The target is the surface-adhesin protein E-like domain-containing protein from Curvibacter.

Target sequence: MHLKKICLATVLVAASTGALAEWFKVSEGEADGGYRIYLDPKSVRKTASKAKVWTMTDYTEYQSTPGGVQYKSILAQHEYDCKEGIWRTVLLTAYRQGMLDGRVVHTEKEPSSWAPVIPDTSADVKFKLVCKYL

Starting nanobody, numbered sequentially along the chain: QVQLVESGGGLVQPGGSLRLSCAASGSISSFFLMGWYRQAPGEQRESVASMRINGRTDYADSVKGRFTISRDNAKNTVALQMNSLKPEDTAVYYCHAVGLRGGRFVDYWGQGTQVTVSS

Modelled complex:
Amino acid sequence: MHLKKICLATVLVAASTGALAEWFKVSEGEADGGYRIYLDPKSVRKTASKAKVWTMTDYTEYQSTPGGVQYKSILAQHEYDCKEGIWRTVLLTAYRQGMLDGRVVHTEKEPSSWAPVIPDTSADVKFKLVCKYL
Amino acid sequence: QVQLVESGGGLVQPGGSLRLSCAASGSISSFFLMGWYRQAPGEQRESVASMRINGRTDYADSVKGRFTISRDNAKNTVALQMNSLKPEDTAVYYCHAVGLRGGRFVDYWGQGTQVTVSS
């Protein structure tokens, strides 16, 4: 794990160097004390009908895992099937501070189940950006 | 409101060059896509070239190798360098952009600038 963290650090460096990453806000809301969802357009990778992208959720207030560990931002990689209109989260990393700052407090590497893209949701905005406009 | 303003059109001889420019004004800060369409008399408007905010470009087959699109994302400008112009490139050229406003995708169009390639 330690010597191979260079590959993970490369991903984290691209995500944590905010001046070089172009986080584009794609939605926001009032739930959980306020949040903003961002997408990195330069991270879009397409293979056949599928596409992956990195997104970030930045919370105004601390959030808690079920185990009581606090975090304030999330880095996630989403995968879309642009033909079938479905998506999933394939990697999720929670950070102690906002904007992917501070230490990593949780990593989920098990992909979620595929779910439909629901019209007029933030998932639909991200789907259209990734599949149609990027 | 967002406005797209084209410049750089004109009359040029076959084999010549022109550079079209388009600047966006208004409060929208970023476009996911900026590009150029053209319409000749009696024809449907067609895509000529486009560039996504991530740098990906697309060109019509008829202009590949002759036209080059470029963007300045900080200034919300897009330009089209048109080389080796042919009479069939004669058309009104329209700047086009796509942005996100109020959770919805919006198309923006310029007024058009005439390009005429004639001897």
């Amino acid at each position: 794990m330690h010597l191979k963290k260079i590959c993970l650090a490369t991903v984290l460096v691209a995500a944590s160097t905010g001046a070089l990453a172009e986080w584009f806000k794609v939605s926001e809301g009032e739930a959980d004390g306020g949040y903003r969802i961002y997408l990195d357009p330069k991270s879009v990778r397409k293979t056949a009908s599928k596409a992956k992208v990195w997104t970030m959720t930045d919370y105004t207030e601390y959030q808690s895992t079920p185990g009581g560990v606090q975090y304030k931002s999330i880095l996630a990689q989403h995968e879309y099937d642009c033909k079938e209109g479905i998506w999933r989260t394939v990697l999720l990393t929670a950070y102690r501070q906002g904007m992917l700052d501070g230490r990593v407090v949780h990593t989920e590497k098990e992909p979620s189940s595929w779910a439909p893209v629901i019209p007029d949701t933030s998932a639909d905005v991200k789907f259209k950006l990734v599949c149609k406009y990027l | 409101q967002v406005q797209l303003v084209e410049s750089g059109g004109g009359l040029v001889q076959p084999g010549g060059s022109l550079r079209l420019s388009c600047a966006a004004s208004g409060s929208i800060s970023s476009f996911f896509l900026m590009g150029w369409y053209r319409q000749a008399p009696g024809e449907q408007r067609e895509s000529v070239a486009s560039m996504r905010i991530n740098g990906r470009t697309d060109y019509a087959d008829s202009v590949k190798g002759r036209f080059t699109i470029s963007r300045d994302n900080a200034k919300n400008t897009v330009a089209l360098q048109m080389n080796s112009l042919k009479p069939e490139d004669t058309a009104v050229y329209y700047c086009h952009a796509v942005g996100l406003r109020g959770g919805r995708f919006v198309d923006y169009w310029g007024q058009g600038t005439q390009v005429t390639v004639s001897s």

Every structure and outcome here comes from computational prediction, and none has been measured in an experiment.

## Variant 1: F32W

The predicted verdict on F32W is a large gain. In the binder's CDR1, F32 rests against target F24 and L129. Tryptophan keeps both and also reaches target V26, P41 and L134, so its larger ring system probably covers a hydrophobic patch that phenylalanine only partly fills. The gain comes even though binder S30 loses contact with target F24 and binder R52 loses its hydrogen bond to the backbone of target Y133. W32 is carried forward.

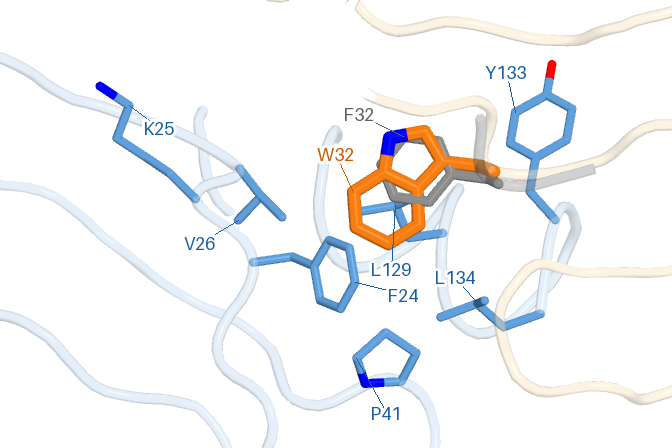
F32W beside target F24, V26, P41, L129 and L134, with the old side chain in gray, the new one in orange and target residues in blue. These views use one predicted model apiece and draw its polar contacts as dashes; some don't hold up in repeat predictions, and the text doesn't count them.

## Variant 2: R52I/F105D

In a word, the prediction for R52I/F105D is worse, and by a wide margin. In CDR2, R52 lies against target Y133 and L134, which isoleucine only grazes. In CDR3, F105 sits on target V125, K128, L129 and Y133, whereas aspartate keeps only Y133, to which it hydrogen bonds. The binder also shifts: its S30 picks up target F24 and the K25 backbone, while W32 gives up target F24, V26 and P41 for Y133. A charge on this largely nonpolar surface is a plausible cause, but the two replacements cannot be separated. Neither is kept.

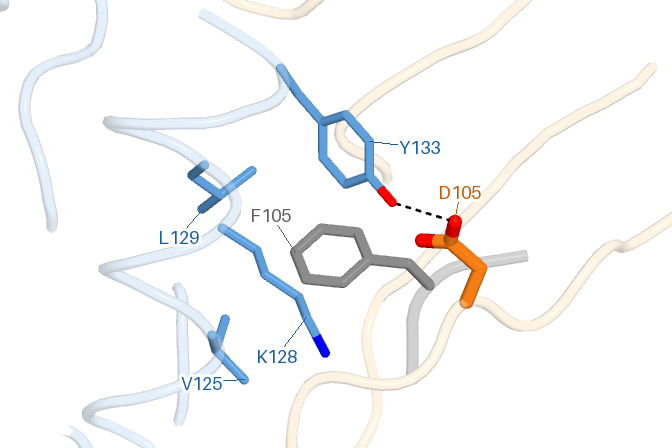
F105D beside target V125, K128, L129 and Y133.

## Variant 3: R56S

R56S presumably makes the binder inferior to the best design so far in predicted binding. R56, in CDR2, hydrogen bonds to the backbone of target L134, although it also lies near the like charge of target K46. Serine removes that repulsion but holds no stable contact with the target, and the return of binder S30 to target F24 does not compensate. The long side chain's hydrogen bond seems worth more than the nearby charge costs, and R56 stays.

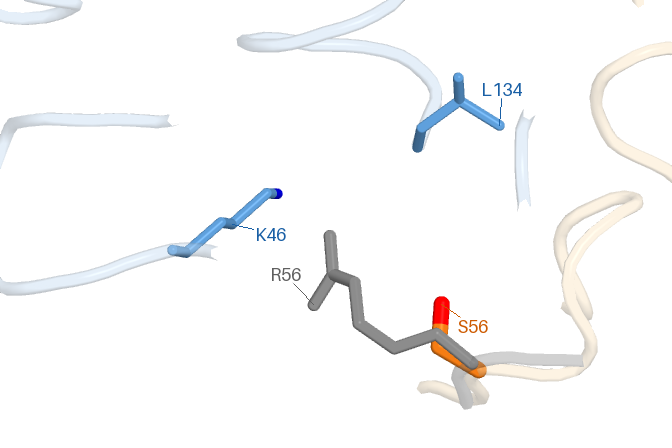
R56S beside target K46 and L134.

## Variant 4: L33P

In the modelled complex, the L33P variant binds far less favorably than the best design so far. L33, in CDR1, only brushes target Y133, yet with proline there the binder has no reliable placement on the target. So small a contact does not explain the result. Proline restricts the backbone and removes an amide hydrogen, which may distort the segment that holds binder W32. L33 is retained.

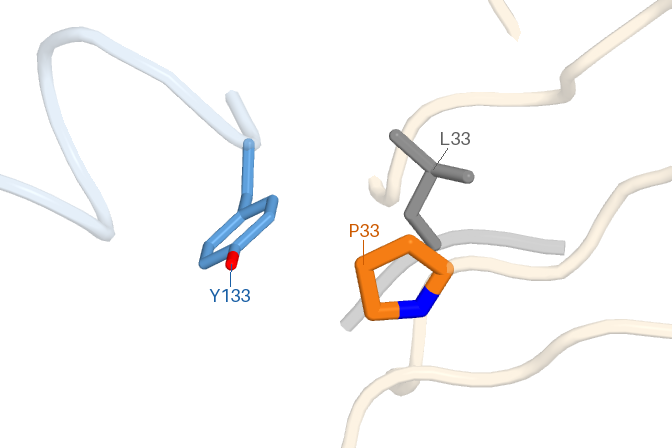
L33P beside target Y133.

## Variant 5: N54Q/F105Y

Once N54Q/F105Y is introduced, the nanobody is predicted to be a much weaker binder. N54, in CDR2, lies against target P41 and K42 and hydrogen bonds to the P41 backbone, while binder F105 covers target V125, K128, L129 and Y133. The replacements look conservative, one adding a methylene and the other a hydroxyl, but together they leave the binding position too uncertain to read any new contacts. Either or both could be responsible, and both are dropped.

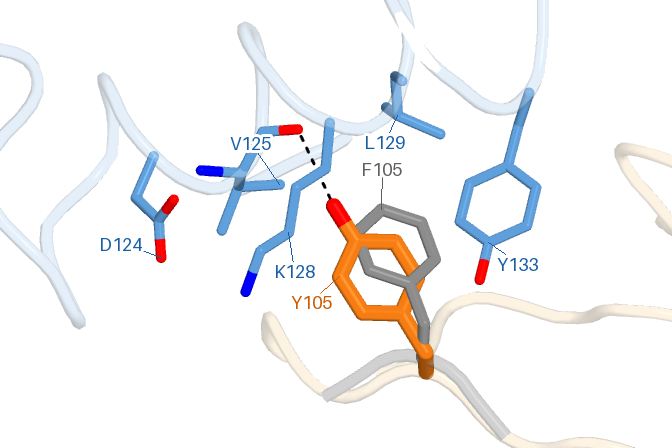
F105Y beside target D124, V125, K128, L129 and Y133.

## Variant 6: R52G

For R52G, the computed verdict is a gain. Glycine gives up most of the arginine's contact with target Y133 and L134, but binder N54 and R56 now both settle against L134. Removing the bulky side chain probably gives these CDR2 neighbors room to approach the end of the target chain, though added loop flexibility could also contribute. G52 joins W32 in the best design so far.

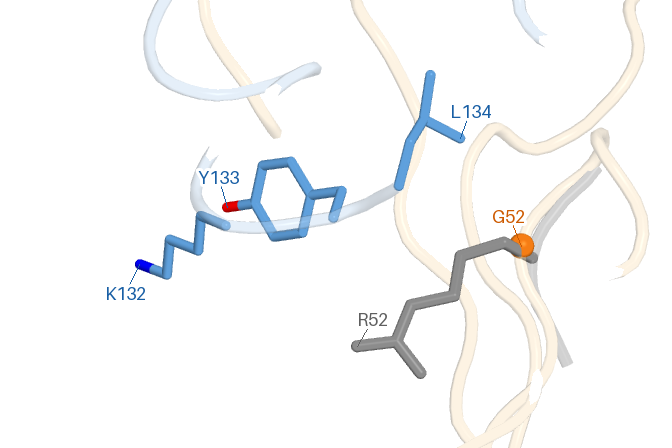
R52G beside target K132, Y133 and L134.

## Variant 7: S30V/F105L

Summed up in a word, the prediction for S30V/F105L is better. S30, in CDR1, has no lasting contact with the target, whereas valine puts a nonpolar side chain against target F24. Leucine at binder position 105 meets the same target residues as phenylalanine, namely V125, K128, L129 and Y133, although binder L100 loses touch with V125. The added hydrophobic contact at F24 is an appealing explanation, but leucine may also fit its site better, so the credit belongs to the pair. Both are carried forward.

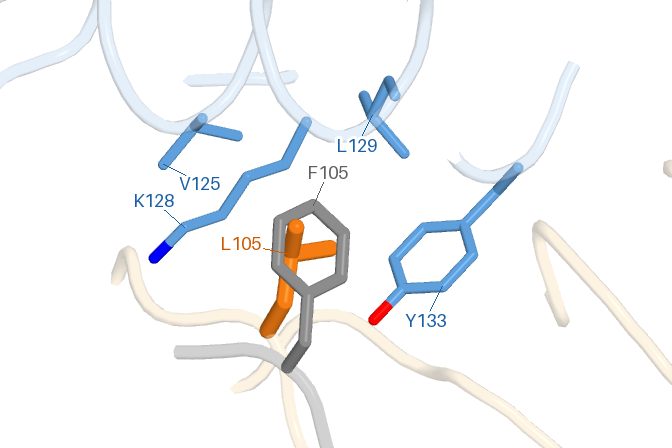
F105L beside target V125, K128, L129 and Y133.

## Variant 8: R56N

For binding the target, R56N is expected to be inferior to the best design so far. By now binder R56 hydrogen bonds to the backbones of target K132 and L134 and also lies against L134. Asparagine keeps the hydrogen bond to L134 and avoids the like charge of target K46, but loses the rest. As with serine, a shorter neutral side chain appears unable to replace the reach of arginine, which remains in place.

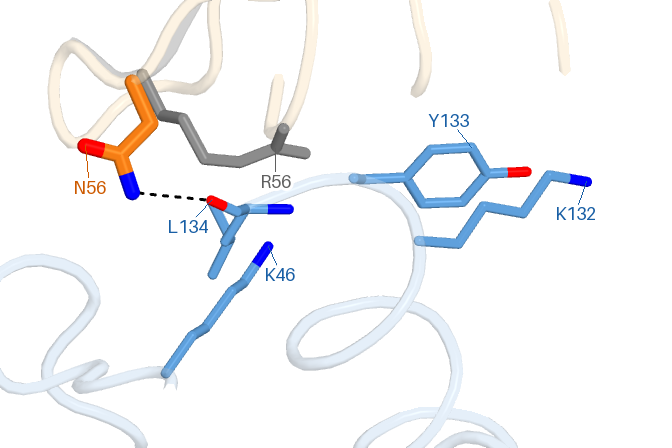
R56N beside target K46, K132, Y133 and L134.

## Variant 9: V30G/L105F

The V30G/L105F variant is modelled as binding less favorably than the best design so far. Glycine at binder position 30 loses the contact with target F24 and only skims target M1. Phenylalanine at 105 touches the same target residues as leucine, and binder L100 regains target V125. The result fits a useful role for V30, but the positions again change together and their separate contributions remain unknown. V30 and L105 stay.

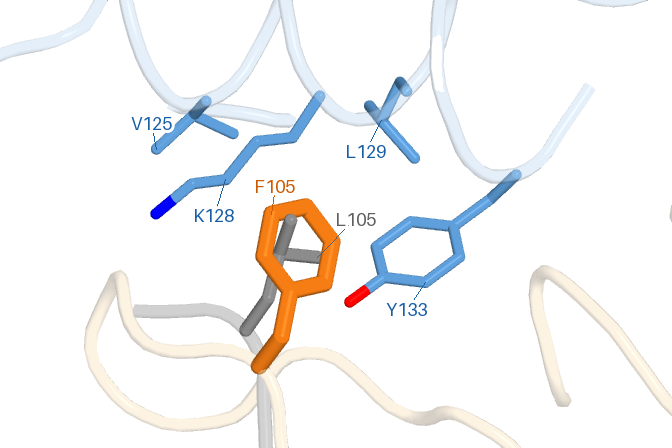
L105F beside target V125, K128, L129 and Y133.

## Variant 10: W32Y/G103S

With W32Y/G103S in place, the nanobody becomes a weaker binder in the prediction. Tyrosine at binder position 32 keeps target F24 and L129 and adds a hydrogen bond to the backbone of target K25, but it no longer reaches V26, P41 or L134. In CDR3, position 103 makes only glancing contact with target V125 as either glycine or serine. The lost hydrophobic coverage is the likelier cause, although an effect of serine on the loop cannot be excluded. Neither replacement is adopted.

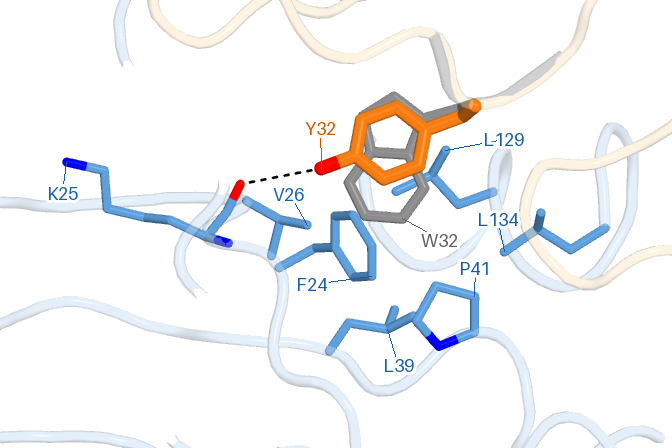
W32Y beside target F24, K25, V26, P41, L129 and L134.

## Variant 11: G52R

The verdict computed for G52R is a loss. The restored arginine again lies against target Y133 and L134, and binder N54 and R56 again lose their packing against L134. This mirrors variant 6, now with V30 and L105 present, and supports the idea that arginine here obstructs more useful contacts by its neighbors. G52 is retained.

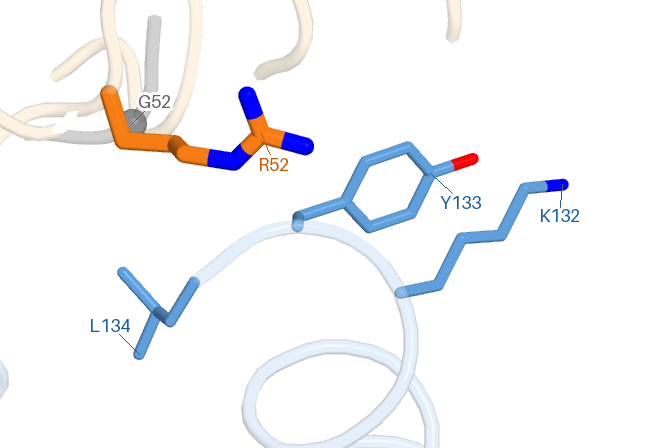
G52R beside target K132, Y133 and L134.

## Variant 12: L105Y

The one-word prediction for L105Y is worse. Tyrosine keeps the leucine's contacts with target V125, K128, L129 and Y133 and adds a hydrogen bond to the V125 backbone, while binder L100 also regains V125. However, binder W32 comes away from target P41 and L134. The larger, more polar side chain may change how the binder sits, improving its local contacts at the expense of the tryptophan's. L105 stays.

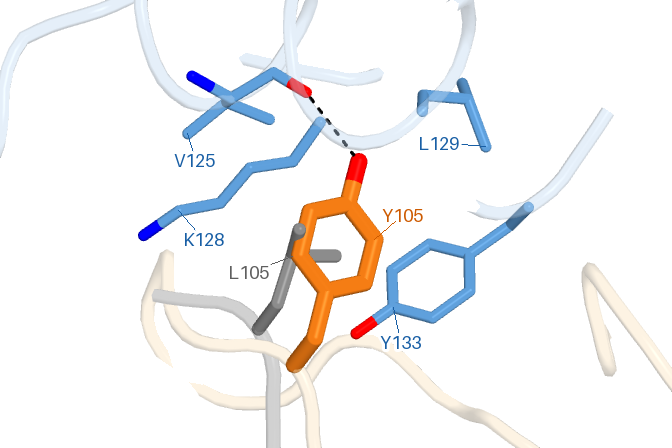
L105Y beside target V125, K128, L129 and Y133.

## Variant 13: W32L

In predicted binding, W32L leaves the binder far inferior to the best design so far. Leucine holds target F24 and L129 but misses V26, P41 and L134, and binder L105 also loses target V125. Being hydrophobic is apparently not enough at this position, where the side chain seems to need the breadth to span the patch. W32 is kept.

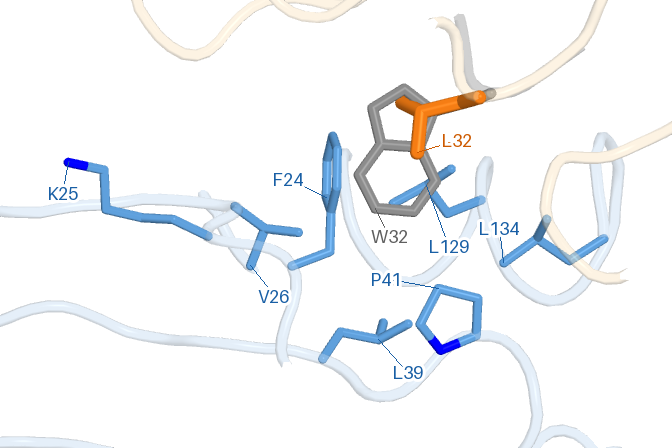
W32L beside target F24, V26, P41, L129 and L134.

## Variant 14: W32I

In the computed complex, the W32I variant binds much less favorably than the best design so far. Isoleucine touches target F24, L129 and L134 but not V26 or P41. Around target F24, binder I53 loses contact and binder L100 gains it. Like leucine, this compact side chain probably cannot supply the wide, flat surface of an indole ring, and W32 remains.

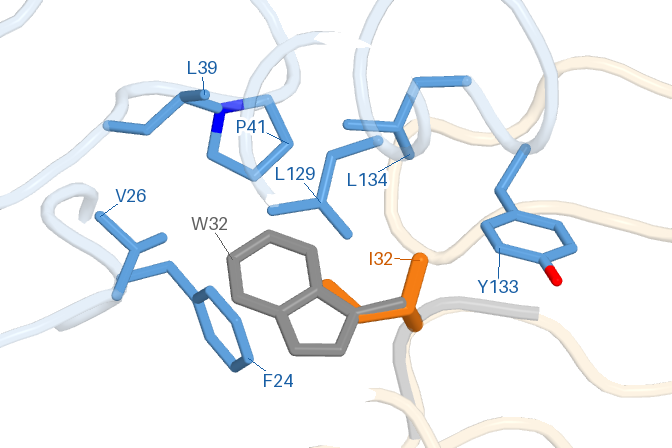
W32I beside target F24, V26, P41, L129 and L134.

## Variant 15: L100E

Once L100E is introduced, the nanobody is expected to bind much more weakly. L100, in CDR3, rests on target V26, which glutamate hardly contacts. Target V26 is also a partner of binder W32, so the replacement probably both removes packing and puts a charge at the edge of the main hydrophobic patch. L100 is retained.

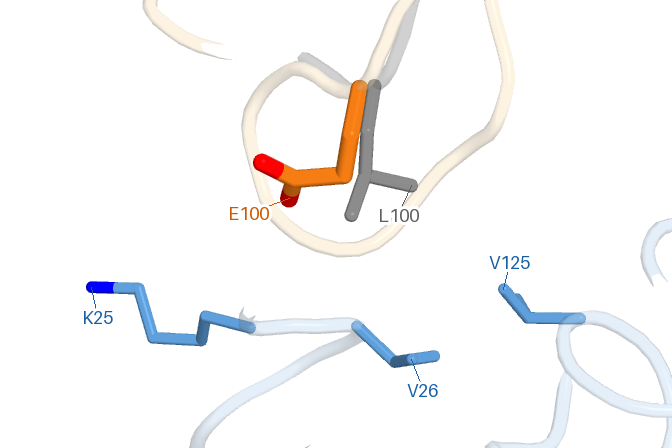
L100E beside target K25, V26 and V125.

## The resulting design

The best design overall comes from variant 7 and carries S30V/F32W/R52G/F105L. It is predicted to bind far better than the starting nanobody, with a confidently modelled interface.

Final sequence: QVQLVESGGGLVQPGGSLRLSCAASGSISVFWLMGWYRQAPGEQRESVASMGINGRTDYADSVKGRFTISRDNAKNTVALQMNSLKPEDTAVYYCHAVGLRGGRLVDYWGQGTQVTVSS

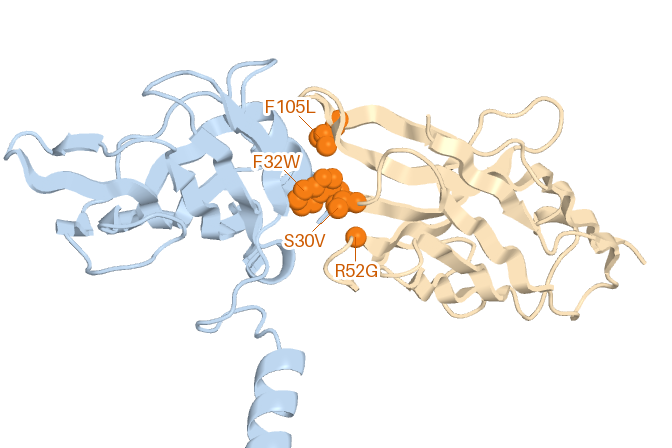
The whole final complex, with the target in pale blue, the binder in pale orange and the side chains that differ from the start as orange spheres.

## What the target favors

The predictions favor broad nonpolar coverage of the target's strand residues F24 and V26 and helical residues V125, L129 and Y133. Tryptophan at binder position 32 is the clearest preference, linking target F24, V26, P41, L129 and L134. Around it, binder L100 covers target V26, and binder L105 lies on target V125, K128, L129 and Y133. Binder V30 adds contact with target F24, though its benefit is seen only together with L105. Binder L33 and V98 meet target Y133, and binder I53 meets target F24 and P41, but V98 and I53 are never varied.

In CDR2, the predictions favor hydrogen bonds to the target's backbone. Binder N54 bonds to target P41, and the long R56 bonds to target K132 and L134, outperforming serine and asparagine despite nearby target K46. Glycine is preferred to arginine at binder position 52, probably because it leaves those neighbors room.

The predictions disfavor smaller side chains at binder position 32, proline at 33, glutamate at 100 and tyrosine at 105. Aspartate at 105 and glutamine at 54 are also suspect, though each appears only in a pair. Where a variant gains a hydrogen bond while position 32 loses hydrophobic coverage, predicted binding falls, so that coverage is the first thing to preserve.